# Designing a minibinder against a RelE/StbE toxin

The starting design is a helical, 93-residue minibinder against a RelE/StbE family addiction module toxin from the unclassified Parcubacteria group.

Starting binder: QEEALAELKAALQEAFSNFMRLFKRLMRMVGAAGGAPNPDDDDPDEALEAVMKRLSPRDRRIYYRARRLFRRFMRILRAFLRLEEEARRRRRR

Target: MASVKWSEDALKDLGRIDFVIAERIAAKVTWLEENFADIVPEKLHRDLSGLYKLRVGDYRVEYSVRGDFIIIEAVGHRRDIYRS

Folding the sequences together gives this model.
């Protein structure tokens, strides 16, 4: 069963985001953690840096998977998010 | 000041863990036996509203408590980030 960990950079990102949006992001990340084993593999898109993306409205959550852990690497607006 | 930052970081991690544990409980209550989810879905207002509609009045109180814990977590996070930035500036002097 996968477990979510938040990187320091991702927590800093979250702290800069409005409470309502940050709450939605946390809810979607919780959803991801609970449902990760059931996600169809073809829906897990990995970019050149090995990061996956989770959509929350106009925001994106970038994460990596390491063993049993889902590592939240960055959170930001789709225009501002850095892929690497 | 570094000791205070370490204590605040530990408190932040604990507050976040408590929030996440309660929120997982809520998702399990609503989403039990759900189908294959799609991480690309635009979510969140309709999904949250659907969750709220499924909850009994008692379980809605758990949801509102989880939201209050999240707001507290965010306030602690923002305080930690301010103190961390202040510490960085002092090291440059």
């Amino acid at each position: 069963m996968a477990s979510v960990k938040w990187s320091e950079d991702a927590l800093k990102d979250l702290g800069r985001i409005d409470f309502v949006i940050a709450e939605r992001i946390a809810a979607k990340v919780t959803w991801l953690e609970e449902n990760f084993a059931d996600i169809v593999p073809e829906k897990l898109h990995r970019d050149l840096s090995g990061l996956y993306k989770l959509r929350v409205g106009d925001y994106r959550v970038e994460y990596s998977v390491r063993g049993d852990f889902i590592i939240i690497e960055a959170v930001g607006h789709r225009r501002d998010i850095y892929r690497s | 000041q570094e000791e205070a930052l370490a204590e605040l970081k530990a408190a932040l991690q604990e507050a976040f863990s408590n929030f996440m544990r309660l929120f997982k409980r809520l998702m399990r209550m609503v989403g039990a036996a759900g189908g294959a989810p799609n991480p690309d879905d635009d979510d969140p207002d309709e999904a949250l509203e659907a969750v709220m509609k499924r909850l009994s009045p008692r379980d809605r109180r758990i949801y509102y408590r989880a939201r209050r814990l999240f707001r507290r977590f965010m306030r602690i996070l923002r305080a930690f980030l301010r103190l961390e930035e202040e510490a960085r500036r002092r090291r440059r002097r």

Binder helix 1 lies against target W6, A26, A27 and T30, with salt bridges to E33 and E34. Helix 3 covers the target stretch from L11 to A26, and an acidic binder loop reaches target R24, K28, W31 and K43.

All structures and binding outcomes here are computer predictions, not measurements. Each trial mutates the incumbent, the best binder so far.

## Trial 1

Q: What does F23->M do in helix 1?

A: Computed binding goes up, and the mutation is kept. Phenylalanine touches target A26, A27 and T30; methionine retains only T30, while binder M27 gains target W31. A flexible side chain may let the helix settle better.

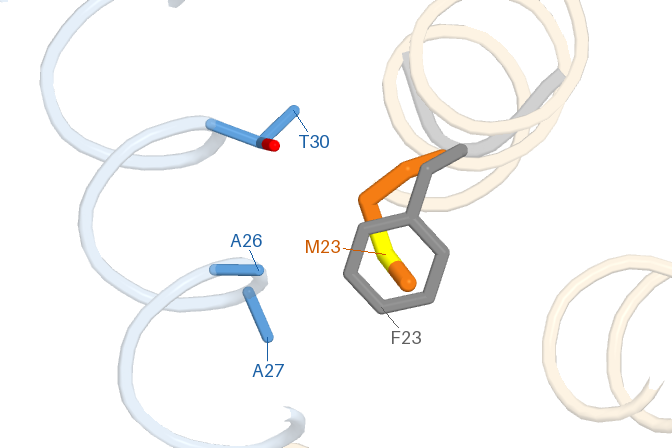
F23->M, with the old side chain gray, the new one orange, and target A26, A27 and T30 blue. Dashes in these pictures mark polar contacts in a single prediction; the text counts only contacts that most of the models share.

## Trial 2

Q: How does R28->F/P39->M fare?

A: Computed binding is about level, so the incumbent stays. Binder position 28 loses its salt bridge to target E34. In the loop, position 39 trades target W31, I39 and K43 for packing and a backbone hydrogen bond with K28. Gains and losses may cancel.

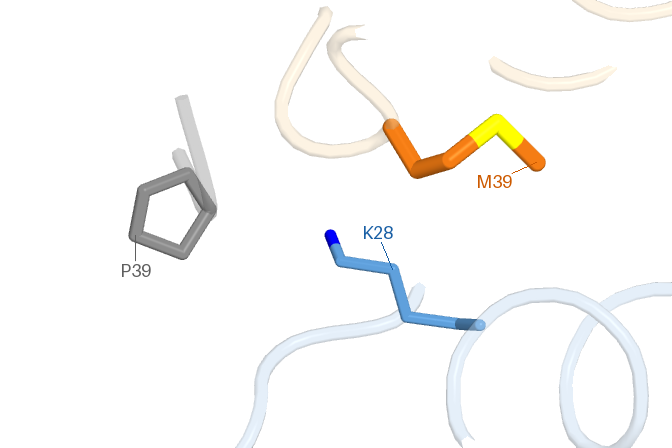
P39->M beside target K28, with the old binder overlaid on the new pose.

## Trial 3

Q: What follows from K24->Y in helix 1?

A: The modelled interface deteriorates sharply, and the mutation is dropped. Lysine lies against target E33 and E34, forming a salt bridge with E33. A bulky, neutral ring probably suits this acidic patch poorly, but the mutant cannot be placed reliably, so its contacts are unknown.

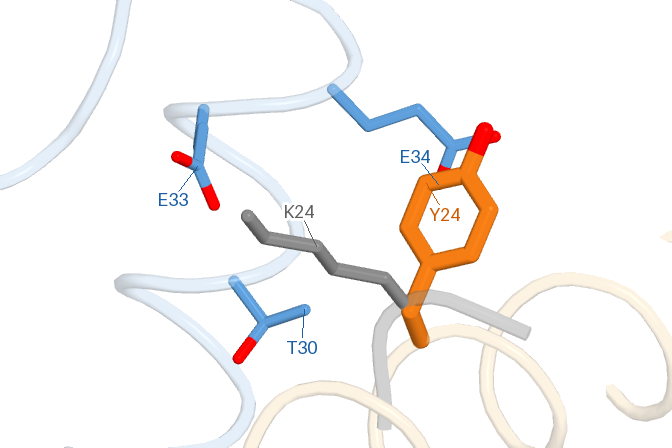
K24->Y with target T30, E33 and E34.

## Trial 4

Q: What does L77->H do in helix 3?

A: It is predicted to weaken binding, so leucine stays. Histidine still touches target L11 and hydrogen-bonds to its backbone, but leaves G15, and binder R78 loses target F19. This spot seems to prefer aliphatic packing to a polar ring.

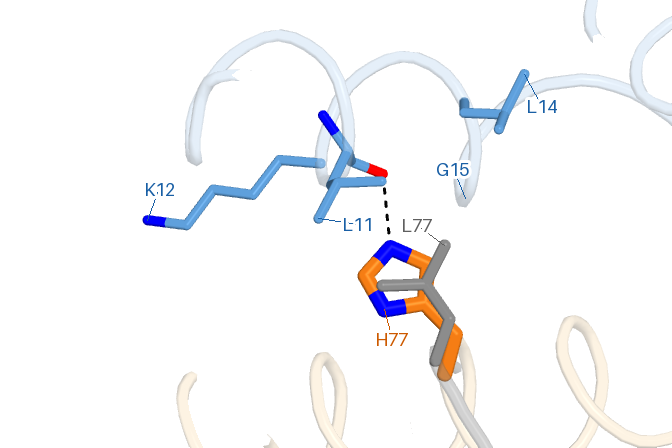
L77->H with target L11, K12, L14 and G15.

## Trial 5

Q: How does the loop mutation E46->N fare?

A: The modelled interface improves, giving a new incumbent. Glutamate has no stable partner, whereas asparagine rests against target R24, which binder D45 releases. Binder D42 also gains a hydrogen bond to the target G57 backbone. Removing a charge may help this very acidic loop rearrange.

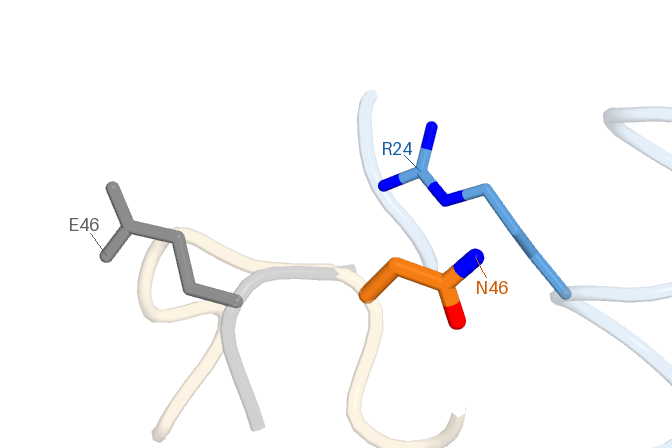
E46->N beside target R24.

## Trial 6

Q: What happens with D40->V in the loop?

A: Computed binding hardly moves, and the incumbent stands. Aspartate hydrogen-bonds to target H45; valine instead leans on target K43. Binder D42 also loses its bond to target G57, suggesting that neither bond is essential.

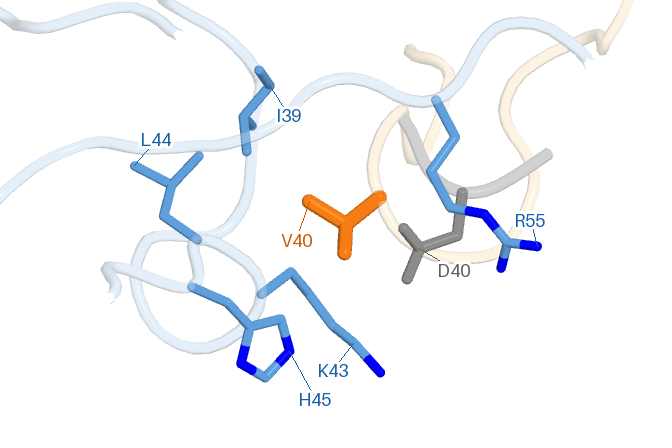
D40->V with target K43, H45 and R55.

## Trial 7

Q: What about D40->H?

A: Predicted binding is essentially unchanged, so aspartate remains. Histidine gives up target H45 without finding another lasting partner, and binder P37 and P39 shed contacts too. Together with valine, this suggests that position 40 contributes little.

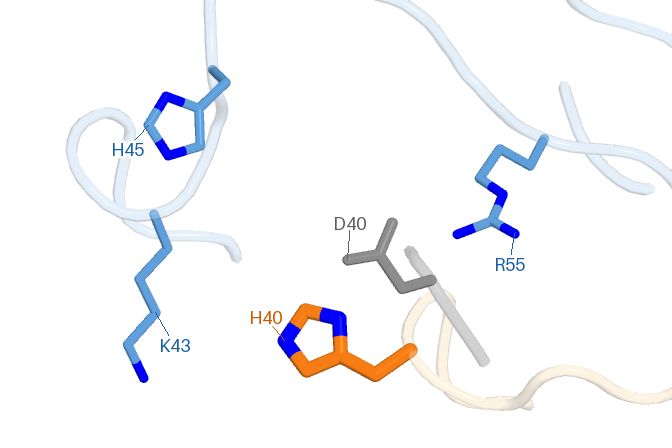
D40->H with target K43, H45 and R55.

## Trial 8

Q: What does F73->R do in helix 3?

A: Computed binding goes down steeply, and the mutation is discarded. Phenylalanine only grazes target L11, and arginine makes no persistent contact. Elsewhere, binder M27 loses target W31 and some loop contacts disappear. The direct contacts do not explain so large a drop; the ring may support the binder's own fold.

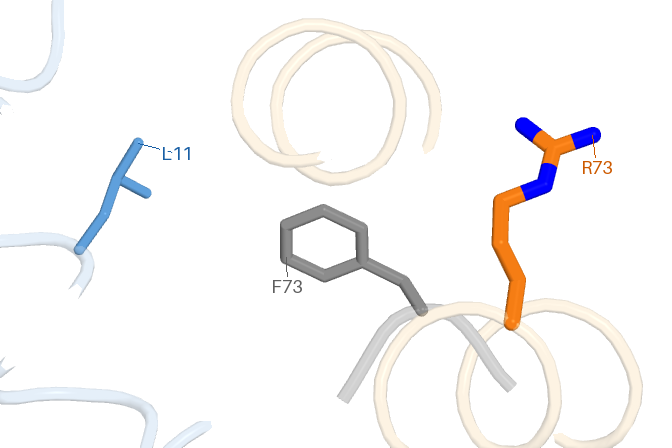
F73->R beside target L11.

## Trial 9

Q: How does K24->Y fare now that the binder carries N46?

A: It is again predicted to weaken binding greatly, and lysine stays. Tyrosine cannot reproduce the salt bridge to target E33, and no trustworthy pose emerges. The altered loop apparently does not compensate.

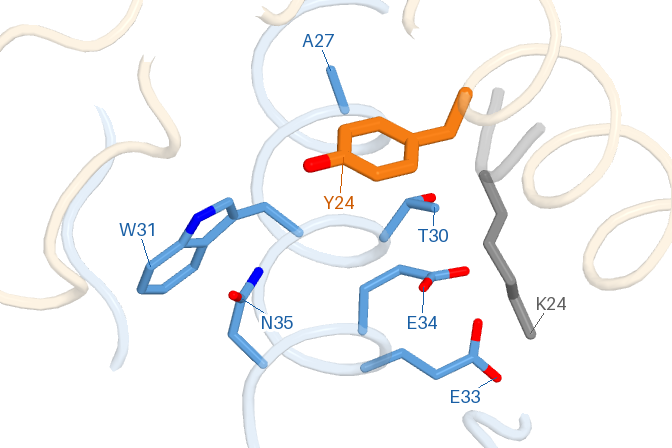
K24->Y with target T30, W31, E33 and E34.

## Trial 10

Q: What follows from K9->L in helix 1?

A: Computed binding goes up, and leucine is carried forward. It gives up lysine's salt bridge to target E8 but still packs there, while binder D42 gains a salt bridge to target R55. Exposed ion pairs often contribute little, so leucine's packing and helix preference may outweigh the loss.

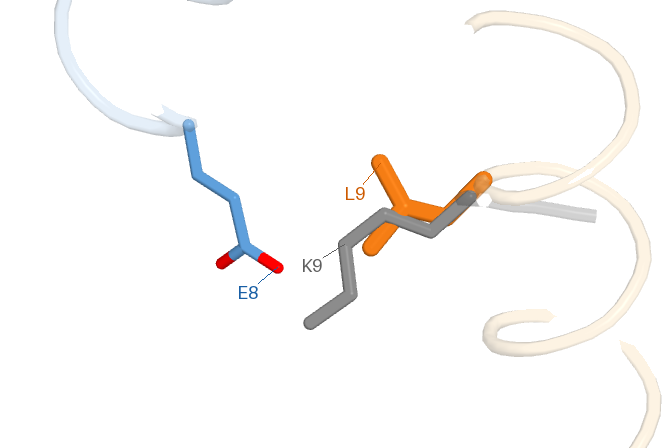
K9->L beside target E8.

## Trial 11

Q: What does R67->L/L77->W do in helix 3?

A: The modelled interface deteriorates badly, and neither mutation is kept. Binder position 67 still touches target E23 but loses the salt bridge. Tryptophan leaves target L14 and G15, meets K12 and hydrogen-bonds to the L11 backbone, while binder E84 loses its salt bridge to target K12. Lost charge pairing, added bulk or both could be responsible.

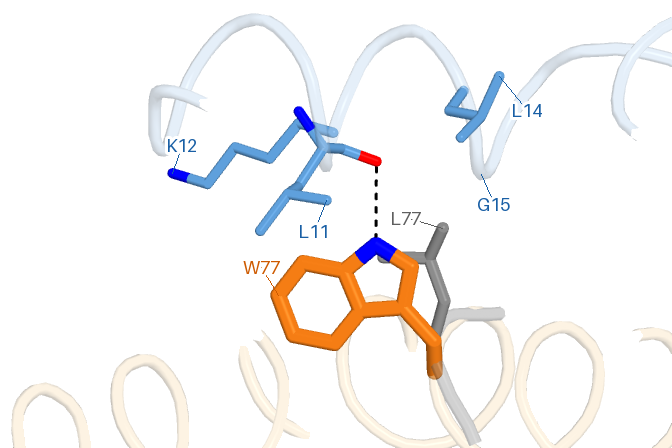
L77->W with target L11, K12, L14 and G15.

## Trial 12

Q: How does the loop mutation P37->I fare?

A: Computed binding goes down, so proline stays. Proline nestles against target W31, N35, D38 and I39, whereas isoleucine makes only a backbone hydrogen bond to W31. Neighbouring binder residues lose packing with target K43 and H45, so the rigid ring may shape the loop.

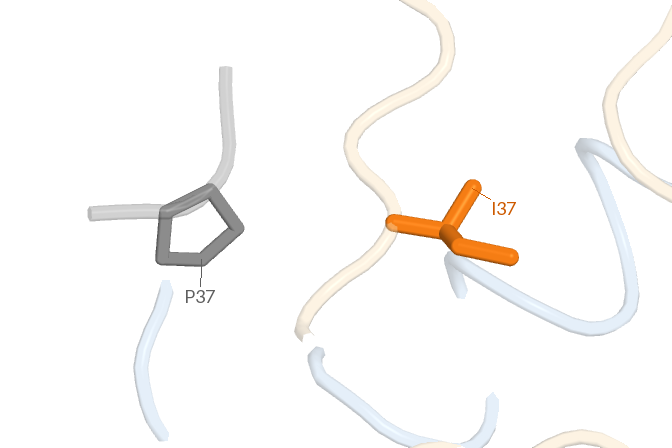
P37->I, with the old binder overlaid on the new pose and no target residue near enough to draw.

## Trial 13

Q: What happens with M23->Q in helix 1?

A: It is predicted to weaken binding and is set aside. Glutamine keeps target T30 but loses A27, and binder P37 leaves target W31, N35 and D38. Since methionine outperforms both phenylalanine and the similarly sized glutamine, the site seems to favor a flexible, nonpolar side chain.

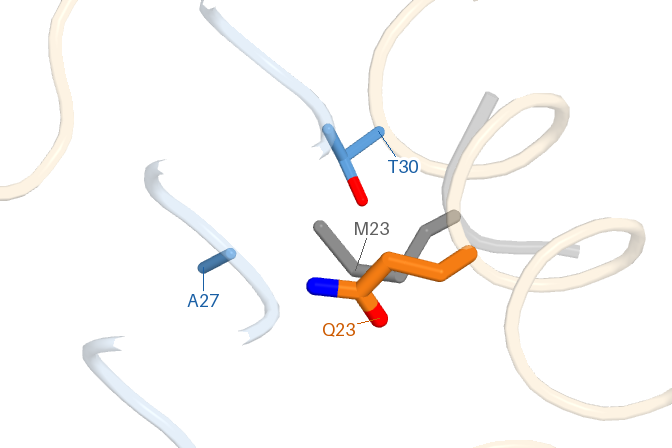
M23->Q with target A27 and T30.

## Trial 14

Q: What does F16->L/D42->R do?

A: The modelled interface improves, and both mutations join the incumbent. Leucine keeps target W6 but releases L11 and L14, while binder M20 gains target V4 and W6, perhaps because its smaller neighbour makes room. Arginine merely brushes target W31, giving up aspartate's links to R55 and G57, and binder D45 pairs with target R24. Neither mutation can be credited alone.

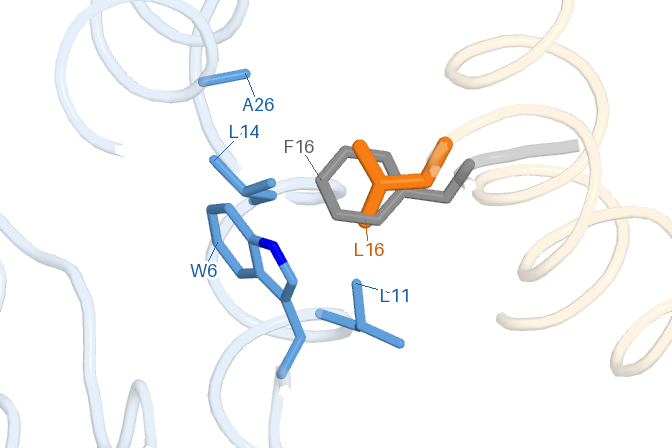
F16->L with target W6, L11, L14 and A26.

## Trial 15

Q: How does G35->D/D43->E/M74->Q fare?

A: The combination is predicted to strengthen binding and is kept. Binder position 35 has no lasting contact before or after, and position 43 keeps its salt bridge to target K28. Glutamine preserves methionine's packing against target F19 and A22 and adds hydrogen bonds to the backbone of L14 and I17. Its amide is a plausible cause, though the mutations are not tested separately.

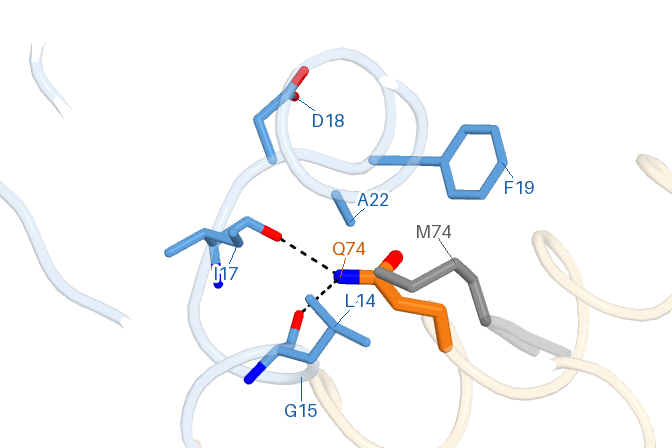
M74->Q with target L14, I17, F19 and A22.

## Trial 16

Q: What follows from N38->I in the loop?

A: Computed binding goes down, and the incumbent stands. Asparagine has no stable target partner, and isoleucine only skims target A27. Binder L9 loses target L11 and K12, and binder M23 loses target A27. The branched side chain may alter the loop and shift how the binder sits.

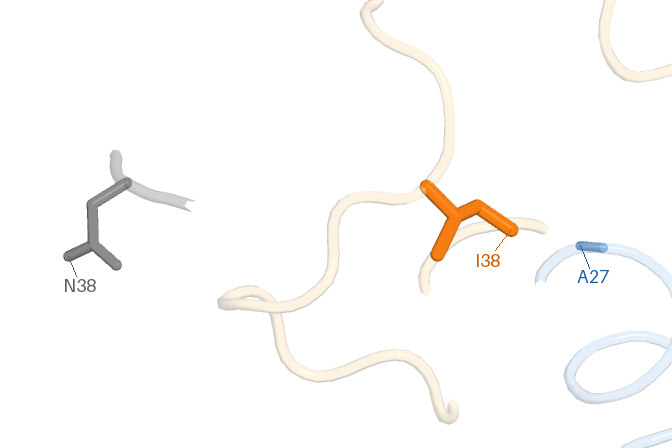
N38->I beside target A27, with the old binder overlaid on the new pose.

## The resulting design

The best design comes from trial 15 and carries K9->L/F16->L/F23->M/G35->D/D42->R/D43->E/E46->N/M74->Q. Its predicted binding is far better than the starting design's, and its interface is modelled with confidence.

Final binder: QEEALAELLAALQEALSNFMRLMKRLMRMVGAAGDAPNPDDREPDNALEAVMKRLSPRDRRIYYRARRLFRRFQRILRAFLRLEEEARRRRRR

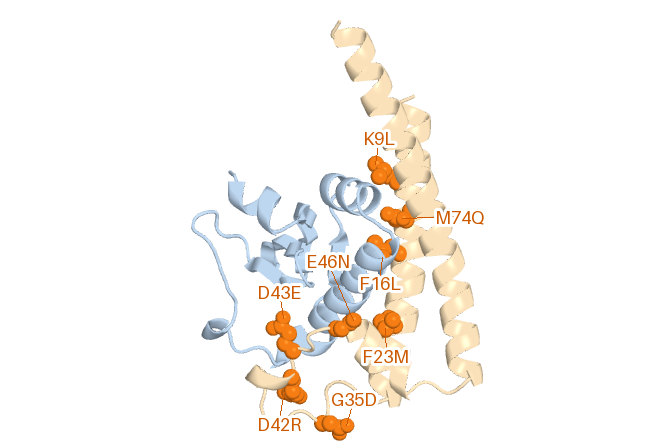
The final complex, with the target pale blue, the binder pale orange and the mutated side chains as orange spheres.

## What this target wants

Along binder helix 1, the predictions favor nonpolar, nonaromatic side chains: L9 near target E8 and L11, L16 and M20 on target W6, and M23 and M27 around target T30. Along helix 3, they favor leucine at 77 against target G15, and the best design places Q74 where it can hydrogen-bond to the target backbone.

Positive binder residues meet the target's glutamates: K24 pairs with E33, R67 with E23, and R28 with E34. The evidence is strongest for K24, while R28 appears replaceable. In the binder loop, E43 pairs with target K28, asparagine is favored over glutamate at 46, and position 40 tolerates both substitutions tried.

The predictions argue against tyrosine at binder position 24, arginine at 73, glutamine at 23, histidine at 77, isoleucine at 37 or 38, and the R67->L/L77->W pair. Binder F73 and N38 appear worth preserving even though they make little or no contact with the target.